Q: The target is a DUF1330 domain-containing protein from an unclassified Methylobacterium.

Target sequence: MSVYVLIDLDVHDPEVFAEYVAKVGPLIIQYGGKVVATDPEPELYEGDWAPSLVVVLEFETRAAVRAFYDAPEYQPIRAIRINSATSNGLIAVGR

Starting nanobody, numbered sequentially along the chain: QVQLQESGGGLVQAGGSLRLSCAASGSDSSFYMAGWYRQAPGKEREFVAAILSNGRTYYADSVKGRFTISRDNAKNTVYLQMNSLKPEDTAVYYCAVILLDDILPLYWGQGTQVTVSS

This is the structural model for those sequences.
């Protein structure tokens, strides 16, 4: 079974965001994640959601997602993301 | 294998101009972001300019009004036009890209030397 992490990112500081990407990539892989979709212009079919860059990650379990998100080494990296992009949604889907 | 090849560096007198190019090969993916960074001897690498997939551009304060970033999507190439060069612009300039198809790796070029004499 797989767990998917959906992330909606509106990047406003590309200098800092590039630093985030360089640092978070190896960590996601270390915790067993991989990118399965990326779309900078998602197509809206219904509703009022206006996403910007949508990234979908896949992990094996919710425990793996929590281990990644709560990892001490992720916390300073997460701060870089928050300073460079606005997340309008970050959720884990699946059991 | 994704490879970035910078060109256009060299020696120029203060007030002069150079145009840097960075061409990507080994992938058909478009860029989500392409940019330029620079590093002078004994200093940390610093941001110069970036262009996003939606065409928006960003510049460090030290280069605004003098440098222009652009790209050619058909060639997967990004350019940096550097005008009114100053000795303080002397550095190795690096191209960096984030690919749209796999956003996790940040790819770097090998760098090109820009030297501005007074």
């Amino acid at each position: 079974m797989s767990v998917y992490v959906l992330i909606d990112l509106d990047v406003h500081d590309p200098e800092v965001f590039a630093e985030y990407v360089a640092k978070v990539g190896p960590l996601i892989i270390q915790y067993g994640g991989k990118v399965v979709a990326t779309d900078p212009e998602p197509e809206l079919y219904e509703g009022d959601w206006a996403p910007s860059l949508v990234v979908v990650l896949e992990f094996e379990t919710r425990a793996a997602v929590r281990a990644f998100y709560d990892a001490p080494e992720y916390q300073p990296i997460r701060a870089i993301r928050i300073n460079s992009a606005t997340s309008n949604g970050l959720i884990a889907v699946g059991r | 294998q994704v490879q970035l090849q910078e060109s256009g560096g060299g020696l120029v007198q203060a007030g002069g101009s150079l145009r840097l190019s960075c061409a990507a090969s080994g992938s058909d993916s478009s860029f989500y972001m392409a940019g330029w960074y620079r590093q002078a001897p004994g200093k940390e690498r610093e941001f110069v300019a970036a262009i996003l997939s939606n065409g928006r551009t960003y510049y460090a304060d030290s280069v605004k009004g003098r440098f222009t970033i652009s790209r050619d999507n058909a060639k997967n190439t990004v350019y940096l036009q550097m005008n009114s060069l100053k000795p303080e612009d002397t550095a190795v300039y690096y191209c960096a890209v984030i690919l749209l198809d796999d956003i996790l790796p940040l790819y770097w070029g090998q760098g090109t030397q820009v030297t501005v004499s007074s």

A: All structures and binding effects discussed here are computed, not measured.

Q: Is the predicted effect of the binder mutations Tyr58Arg + Ile103Arg positive, negative or null?

A: About null. With or without arginine at these CDR2 and CDR3 positions, the nanobody has no reliable placement on the target, so there are no contacts to compare. The starting sequence remains the reference, the best design so far.

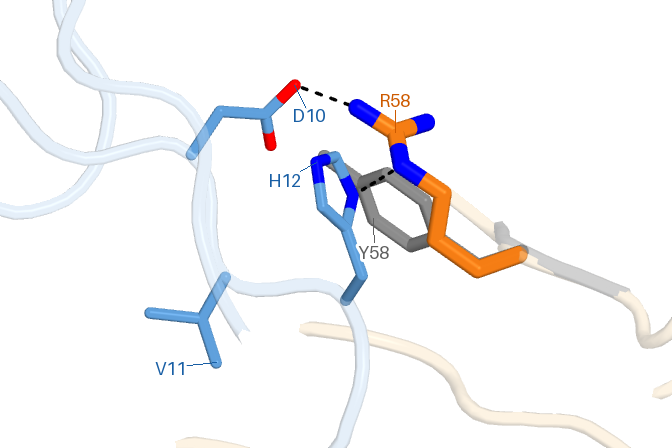
Tyr58Arg near target Asp10, Val11 and His12, with the old binder overlaid on the new pose, the old side chain gray, the new one orange and target residues blue. Dashes in these pictures mark polar contacts in a single prediction; the text counts only contacts that most of the models share.

Q: Is Met33Gln + Tyr58Phe likely to gain or lose affinity?

A: Likely to gain a great deal. A well-defined complex emerges: Gln33 in CDR1 lies against the target's helical Pro14 and hydrogen-bonds to its backbone, while Phe58 rests on the same proline. Glutamine's amide can donate a hydrogen bond that methionine cannot, though either mutation could be responsible. This becomes the reference.

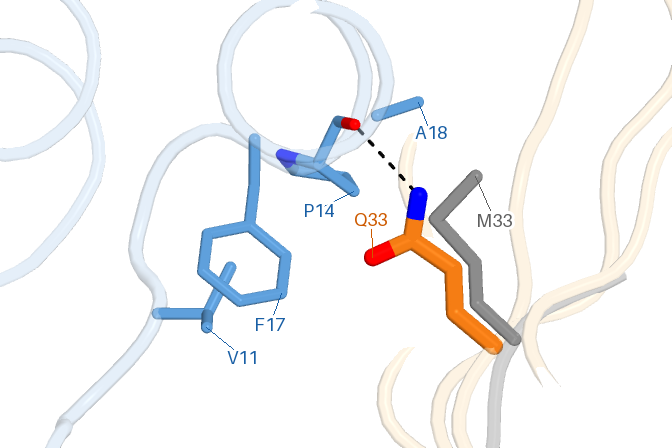
Met33Gln with target Val11, Pro14, Phe17 and Ala18.

Q: With Tyr32Phe + Phe58Tyr, would predicted binding get stronger?

A: No, it would weaken. CDR1 position 32 still meets target Val11, Phe17, Pro40 and Leu53, and position 58 still meets Pro14. One ring loses a hydroxyl and the other gains one, but the contacts don't explain the drop.

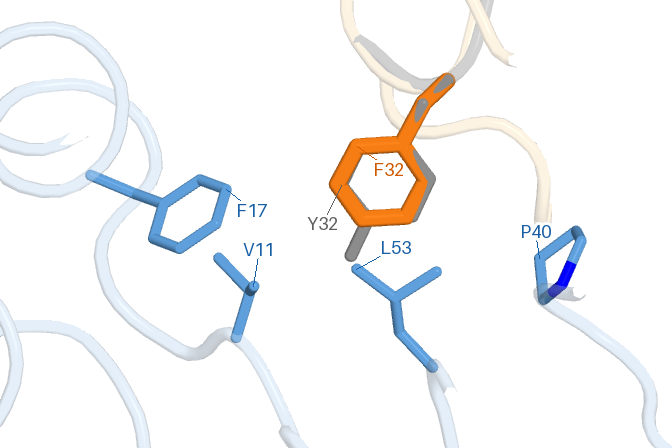
Tyr32Phe with target Val11, Phe17, Pro40 and Leu53.

Q: Can I order Tyr32Thr + Ile103Trp without expecting to lose binding?

A: No, predicted binding drops sharply, and the pose becomes uncertain. Tyr32 fills a hydrophobic patch, while Ile103 sits on the target's strands at Val35, Thr38, Leu53 and Val55. Threonine may be too small for the first site, or tryptophan too bulky for the second.

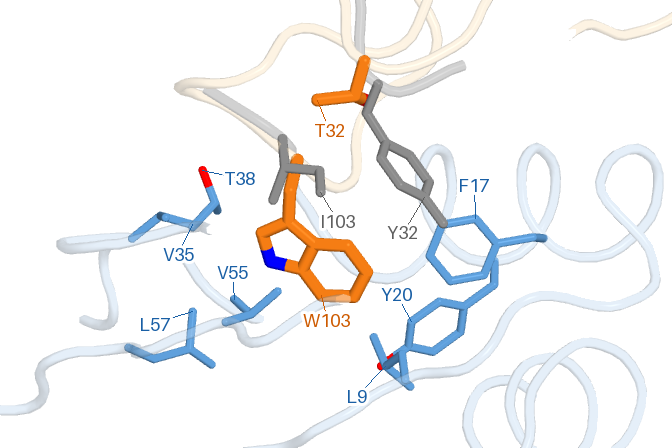
Ile103Trp + Tyr32Thr overlaid on the earlier pose, with target Phe17, Tyr20, Val35, Thr38 and Val55.

Q: Is Leu52Val + Asp101Gly a predicted upgrade?

A: No, a major downgrade, with no dependable pose. Leu52 in CDR2 only grazes target Val11 and Pro14, and Asp101 in CDR3 only grazes Thr38. Such light contacts explain little; glycine may loosen the loop.

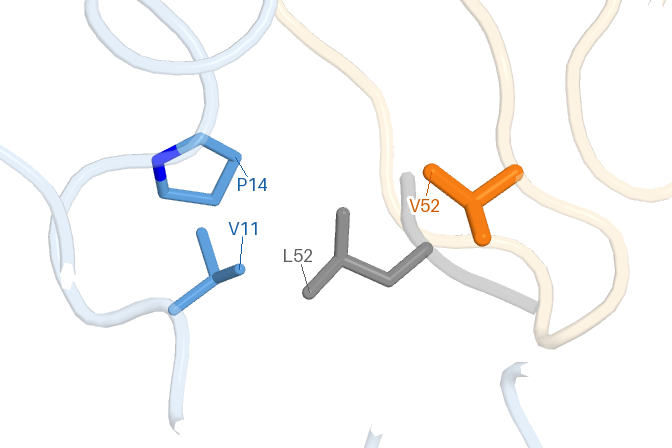
Leu52Val with target Val11 and Pro14.

Q: How does Ser53Leu + Ile103Ser change predicted affinity?

A: It probably lowers it greatly, and the binder's placement becomes unclear. Ser53 in CDR2 only brushes target Pro40, whereas Ile103 covers a largely nonpolar strand surface. Small, polar serine seems a poor substitute there, although the added leucine could also interfere.

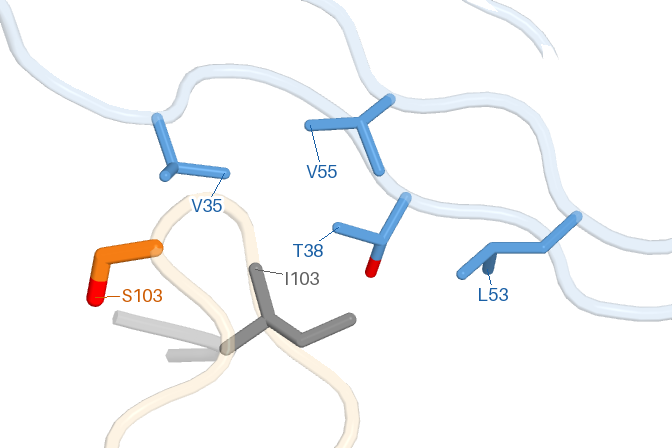
Ile103Ser overlaid on the earlier pose, with target Val35, Thr38, Leu53 and Val55.

Q: Is the computed effect of Ile98Leu + Leu106Met positive, negative or null?

A: Strongly negative, with no trustworthy pose. In the reference, these CDR3 residues lie along a target helix, Ile98 against Phe17 and Val21, and Leu106 against Ala18 and Ala22. Both replacements remain hydrophobic, so shape may matter here.

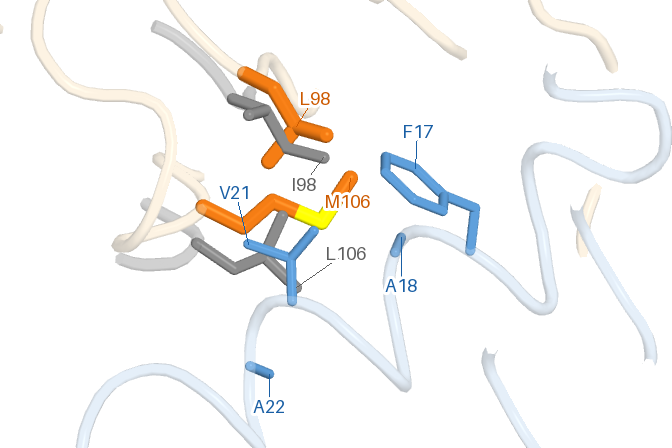
Ile98Leu + Leu106Met with target Phe17, Ala18, Val21 and Ala22.

Q: Is Leu100Gly + Ile103Val likely to gain or lose affinity?

A: Likely to lose a lot, along with a defined pose. Leu100 in CDR3 rests on target Pro40 and makes a backbone hydrogen bond to Thr38. Glycine removes that side chain and adds flexibility, while valine offers the strands less surface than Ile103. Either could be costly.

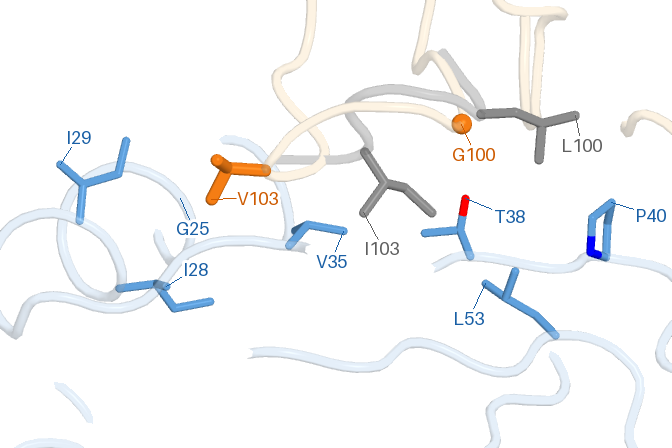
Ile103Val + Leu100Gly overlaid on the earlier pose, with target Val35, Thr38, Pro40 and Leu53.

Q: Would Ile103Phe + Pro105His strengthen modelled binding?

A: Yes, by a wide margin. Phe103 keeps target Thr38, Leu53 and Val55 and trades Val35 for Phe17, bridging strands and helix. His105, like the proline, only skims Val21. The ring's reach is a plausible cause, but replacing proline may also relax CDR3. Both mutations enter the reference.

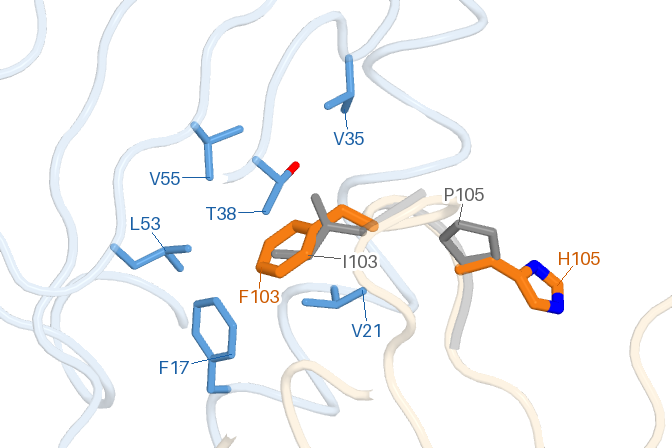
Ile103Phe + Pro105His with target Phe17, Val21, Val35, Thr38, Leu53 and Val55.

Q: Can I expect Tyr32Leu + Phe58Leu to preserve binding?

A: No, expect a steep fall. Leu32 retains target Leu53 but loses Val11, Phe17 and Pro40, suggesting that this patch needs a broad ring. Leu58 still meets Pro14. Elsewhere, binder Arg56 loses its salt bridge to target Asp10, and Phe103 shifts from Thr38 and Leu53 toward Val35.

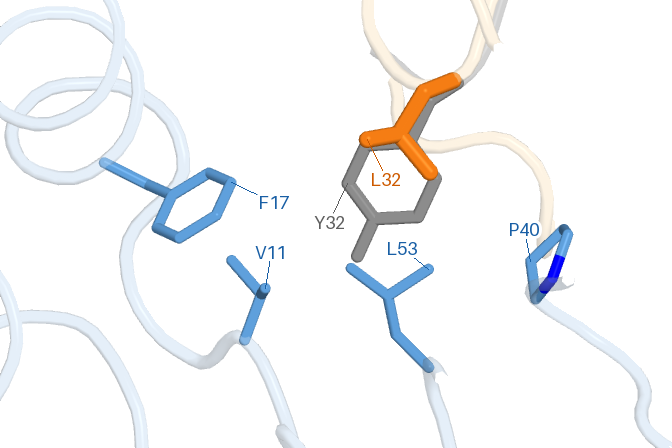
Tyr32Leu with target Val11, Phe17, Pro40 and Leu53.

Q: Is Arg56Lys + Phe103Leu an upgrade in the predictions?

A: No, more of a sidegrade, so the reference stands. Lys56 in CDR2 gives up arginine's salt bridge to target Asp10 and hydrogen bond to the Val11 backbone. Leu103 loses Phe17 but holds Thr38, Leu53 and Val55, and binder Leu100 regains its backbone bond to Thr38. Apparently neither the salt bridge nor the ring at 103 is essential.

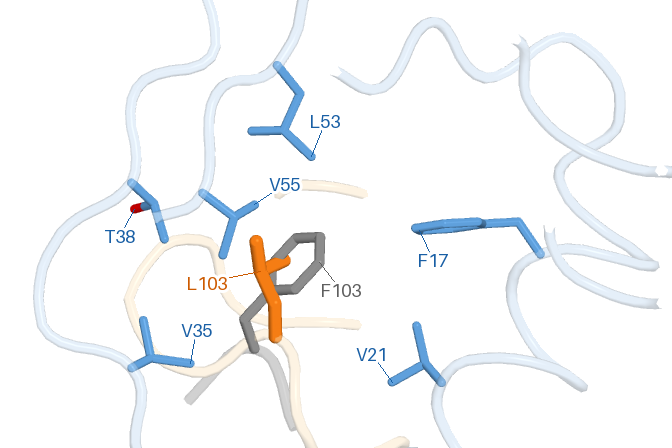
Phe103Leu with target Phe17, Thr38, Leu53 and Val55.

Q: How does Leu104Met + Leu106Gly change computed affinity?

A: It lowers it substantially. Met104 keeps leucine's contacts with target Gly25, Ile28 and Val35, exchanging Ile29 for Val24. Gly106 has no side chain to cover Ala18 and Ala22, while binder Ile98 slips off Phe17 and Phe103 off Val55. The loop's hold on the helix may be suffering.

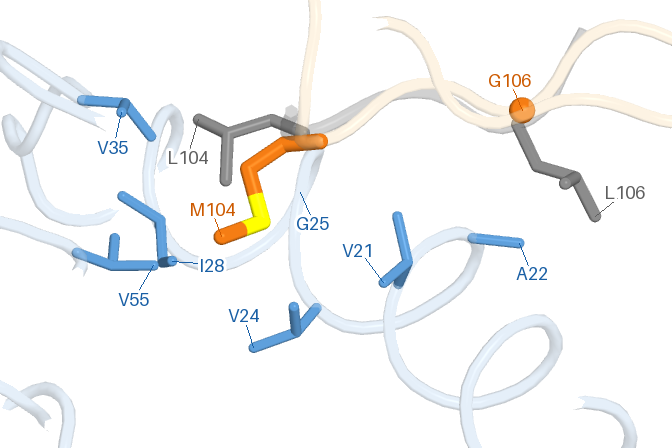
Leu104Met + Leu106Gly with target Ala22, Val24, Gly25, Ile28 and Val35.

Q: Is the predicted effect of Ser53Phe + Phe103Tyr positive, negative or null?

A: Negative. Phe53 adds target Glu41 to serine's contact with Pro40, and Tyr103 adds Val21 to its existing partners. The extra contacts don't explain the loss; a hydroxyl in nonpolar surroundings or crowding at binder position 53 might.

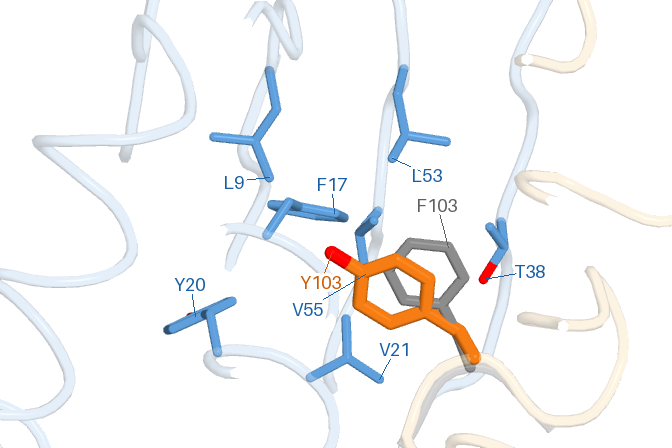
Phe103Tyr with target Phe17, Val21, Thr38, Leu53 and Val55.

Q: Is Phe58Thr + Leu106Met likely to gain or lose affinity?

A: Likely to lose heavily. Thr58 still touches target Pro14, and Met106 still covers Ala18 and Ala22. However, binder Ala50 leaves Pro14, Ile98 leaves Phe17, and Arg56 moves from Asp10 to His12. Losing the ring may unsettle the fit, though Met106 now appears in two poorer designs.

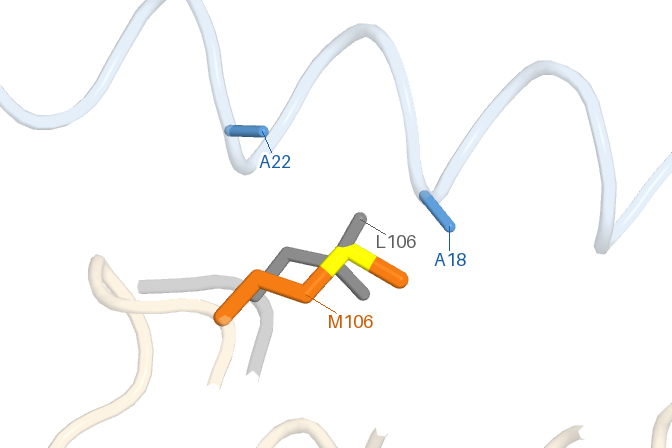
Leu106Met with target Ala18 and Ala22.

Q: With Tyr32Phe + Leu104Phe, would predicted binding get stronger?

A: Yes, it would. Phe32 keeps tyrosine's partners. Phe104 retains target Ile28 and Val35, leaves Gly25 and Ile29, and reaches Val21, Val24, Val55 and Leu57, apparently filling the hydrophobic groove between helix and strands. That is the likelier source of the gain, though it is not tested alone. Despite losing the salt bridge from Arg56 to target Asp10, this becomes the reference.

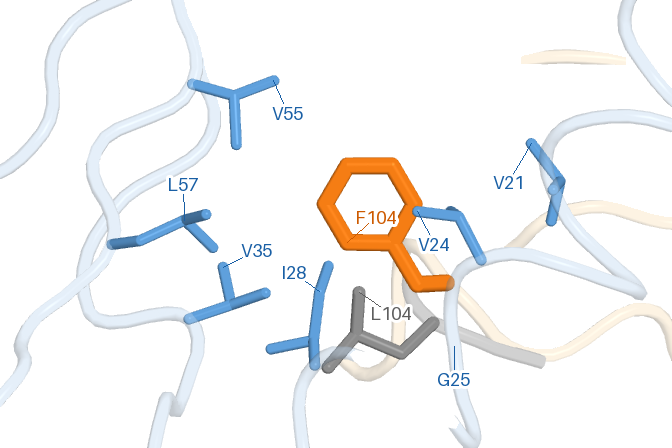
Leu104Phe with target Val21, Val24, Ile28, Val35, Val55 and Leu57.

Q: Can I order Ile98Phe + Phe103Arg without expecting a loss?

A: No, binding likely drops a long way. Phe98 keeps target Phe17 and Val21, but Arg103 abandons Phe17, Thr38, Leu53 and Val55 and merely brushes Val35. Binder Phe104 also loses Ile28 and Leu57. A charged side chain probably suits this greasy surface poorly.

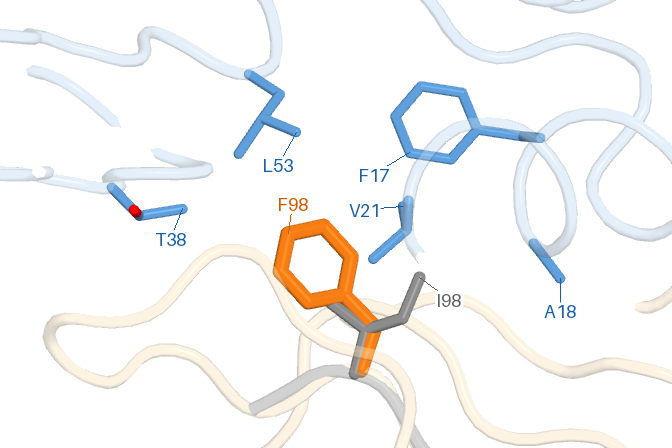
Ile98Phe with target Phe17, Ala18 and Val21.

Q: Is Leu52Pro + Ser53Gly a predicted upgrade?

A: No, a severe downgrade that leaves the pose unresolved. In the reference, Leu52 leans on target Val11 and Ser53 just reaches Pro40. Proline restricts the backbone and glycine frees it, so together they may reshape CDR2.

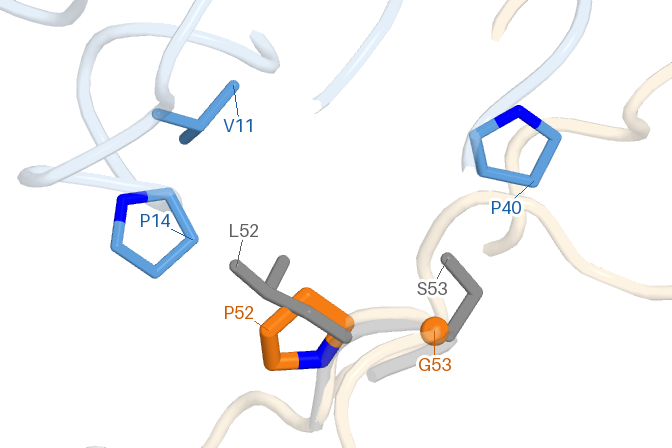
Leu52Pro + Ser53Gly overlaid on the earlier pose, with target Val11, Pro14 and Pro40.

Q: How does Phe58Ile + Phe104Ala change predicted affinity?

A: It probably lowers it sharply. Ile58 keeps target Pro14 but loses His12, which binder Arg56 picks up. Ala104 makes only glancing contact with Val21, Gly25 and Val35, presumably leaving much of the groove empty.

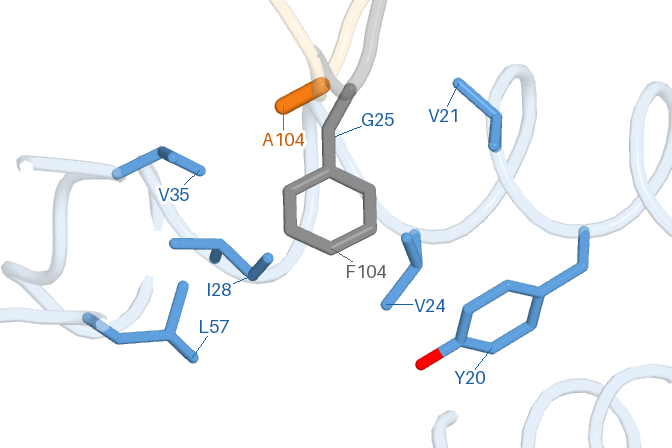
Phe104Ala with target Val21, Val24, Gly25, Ile28, Val35 and Leu57.

Q: Is the computed effect of Gln33Leu + His105Pro positive, negative or null?

A: Strongly negative, and no convincing pose remains. Leucine's side chain cannot replace Gln33's hydrogen bond to the target's Pro14 backbone. His105 hardly meets Val21, but restoring proline could constrain CDR3. Either change may contribute.

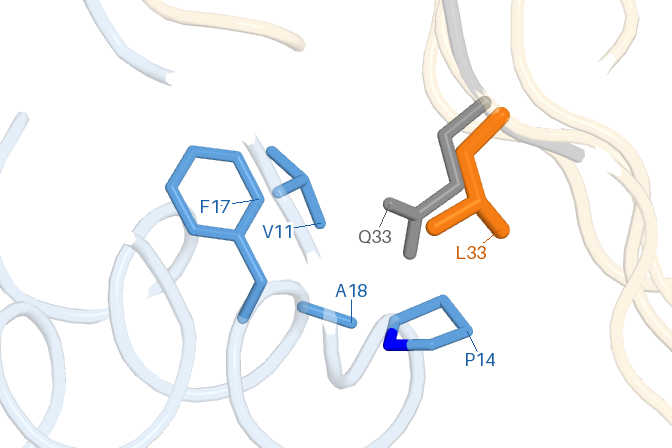
Gln33Leu with target Val11, Pro14, Phe17 and Ala18.

Q: Which design is best overall?

A: The one carrying Tyr32Phe + Met33Gln + Tyr58Phe + Ile103Phe + Leu104Phe + Pro105His. It has a well-defined modelled interface and is predicted to bind far better than the starting nanobody.

Final sequence: QVQLQESGGGLVQAGGSLRLSCAASGSDSSFFQAGWYRQAPGKEREFVAAILSNGRTFYADSVKGRFTISRDNAKNTVYLQMNSLKPEDTAVYYCAVILLDDFFHLYWGQGTQVTVSS

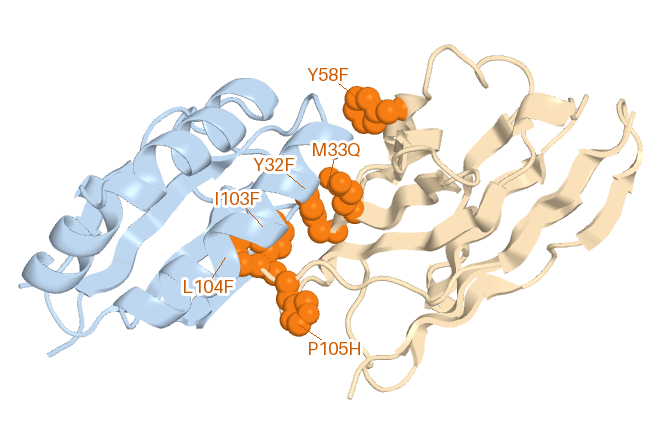
The final complex, with the target pale blue, the binder pale orange and side chains that differ from the start as orange spheres.

Q: What does this target want from a binder?

A: The predictions favor hydrophobic side chains fitted between its helix and strands, although paired mutations leave individual contributions uncertain. In CDR3, they favor phenylalanine at 104 for the groove around target Val24, Ile28 and Leu57, and phenylalanine or perhaps leucine at 103 against Thr38, Leu53 and Val55. Binder Ile98 and Leu106 line the helix, while Leu100 covers Pro40. His105 accompanies a gain despite little direct contact.

In the other loops, they favor an aromatic ring at 32 against target Val11, Phe17, Pro40 and Leu53, glutamine at 33 to bond with the Pro14 backbone, and phenylalanine at 58 against His12 and Pro14. Binder Phe47, Ala50 and Leu52 add support at target Glu15, Pro14 and Val11, respectively. The salt bridge to Asp10 appears dispensable.

The predictions argue against shrinking the hydrophobic anchors, putting polar or charged residues at 103, and introducing glycine or proline into the binding loops. Even conservative swaps at 52, 98 and 106 appear only in designs predicted to bind less well.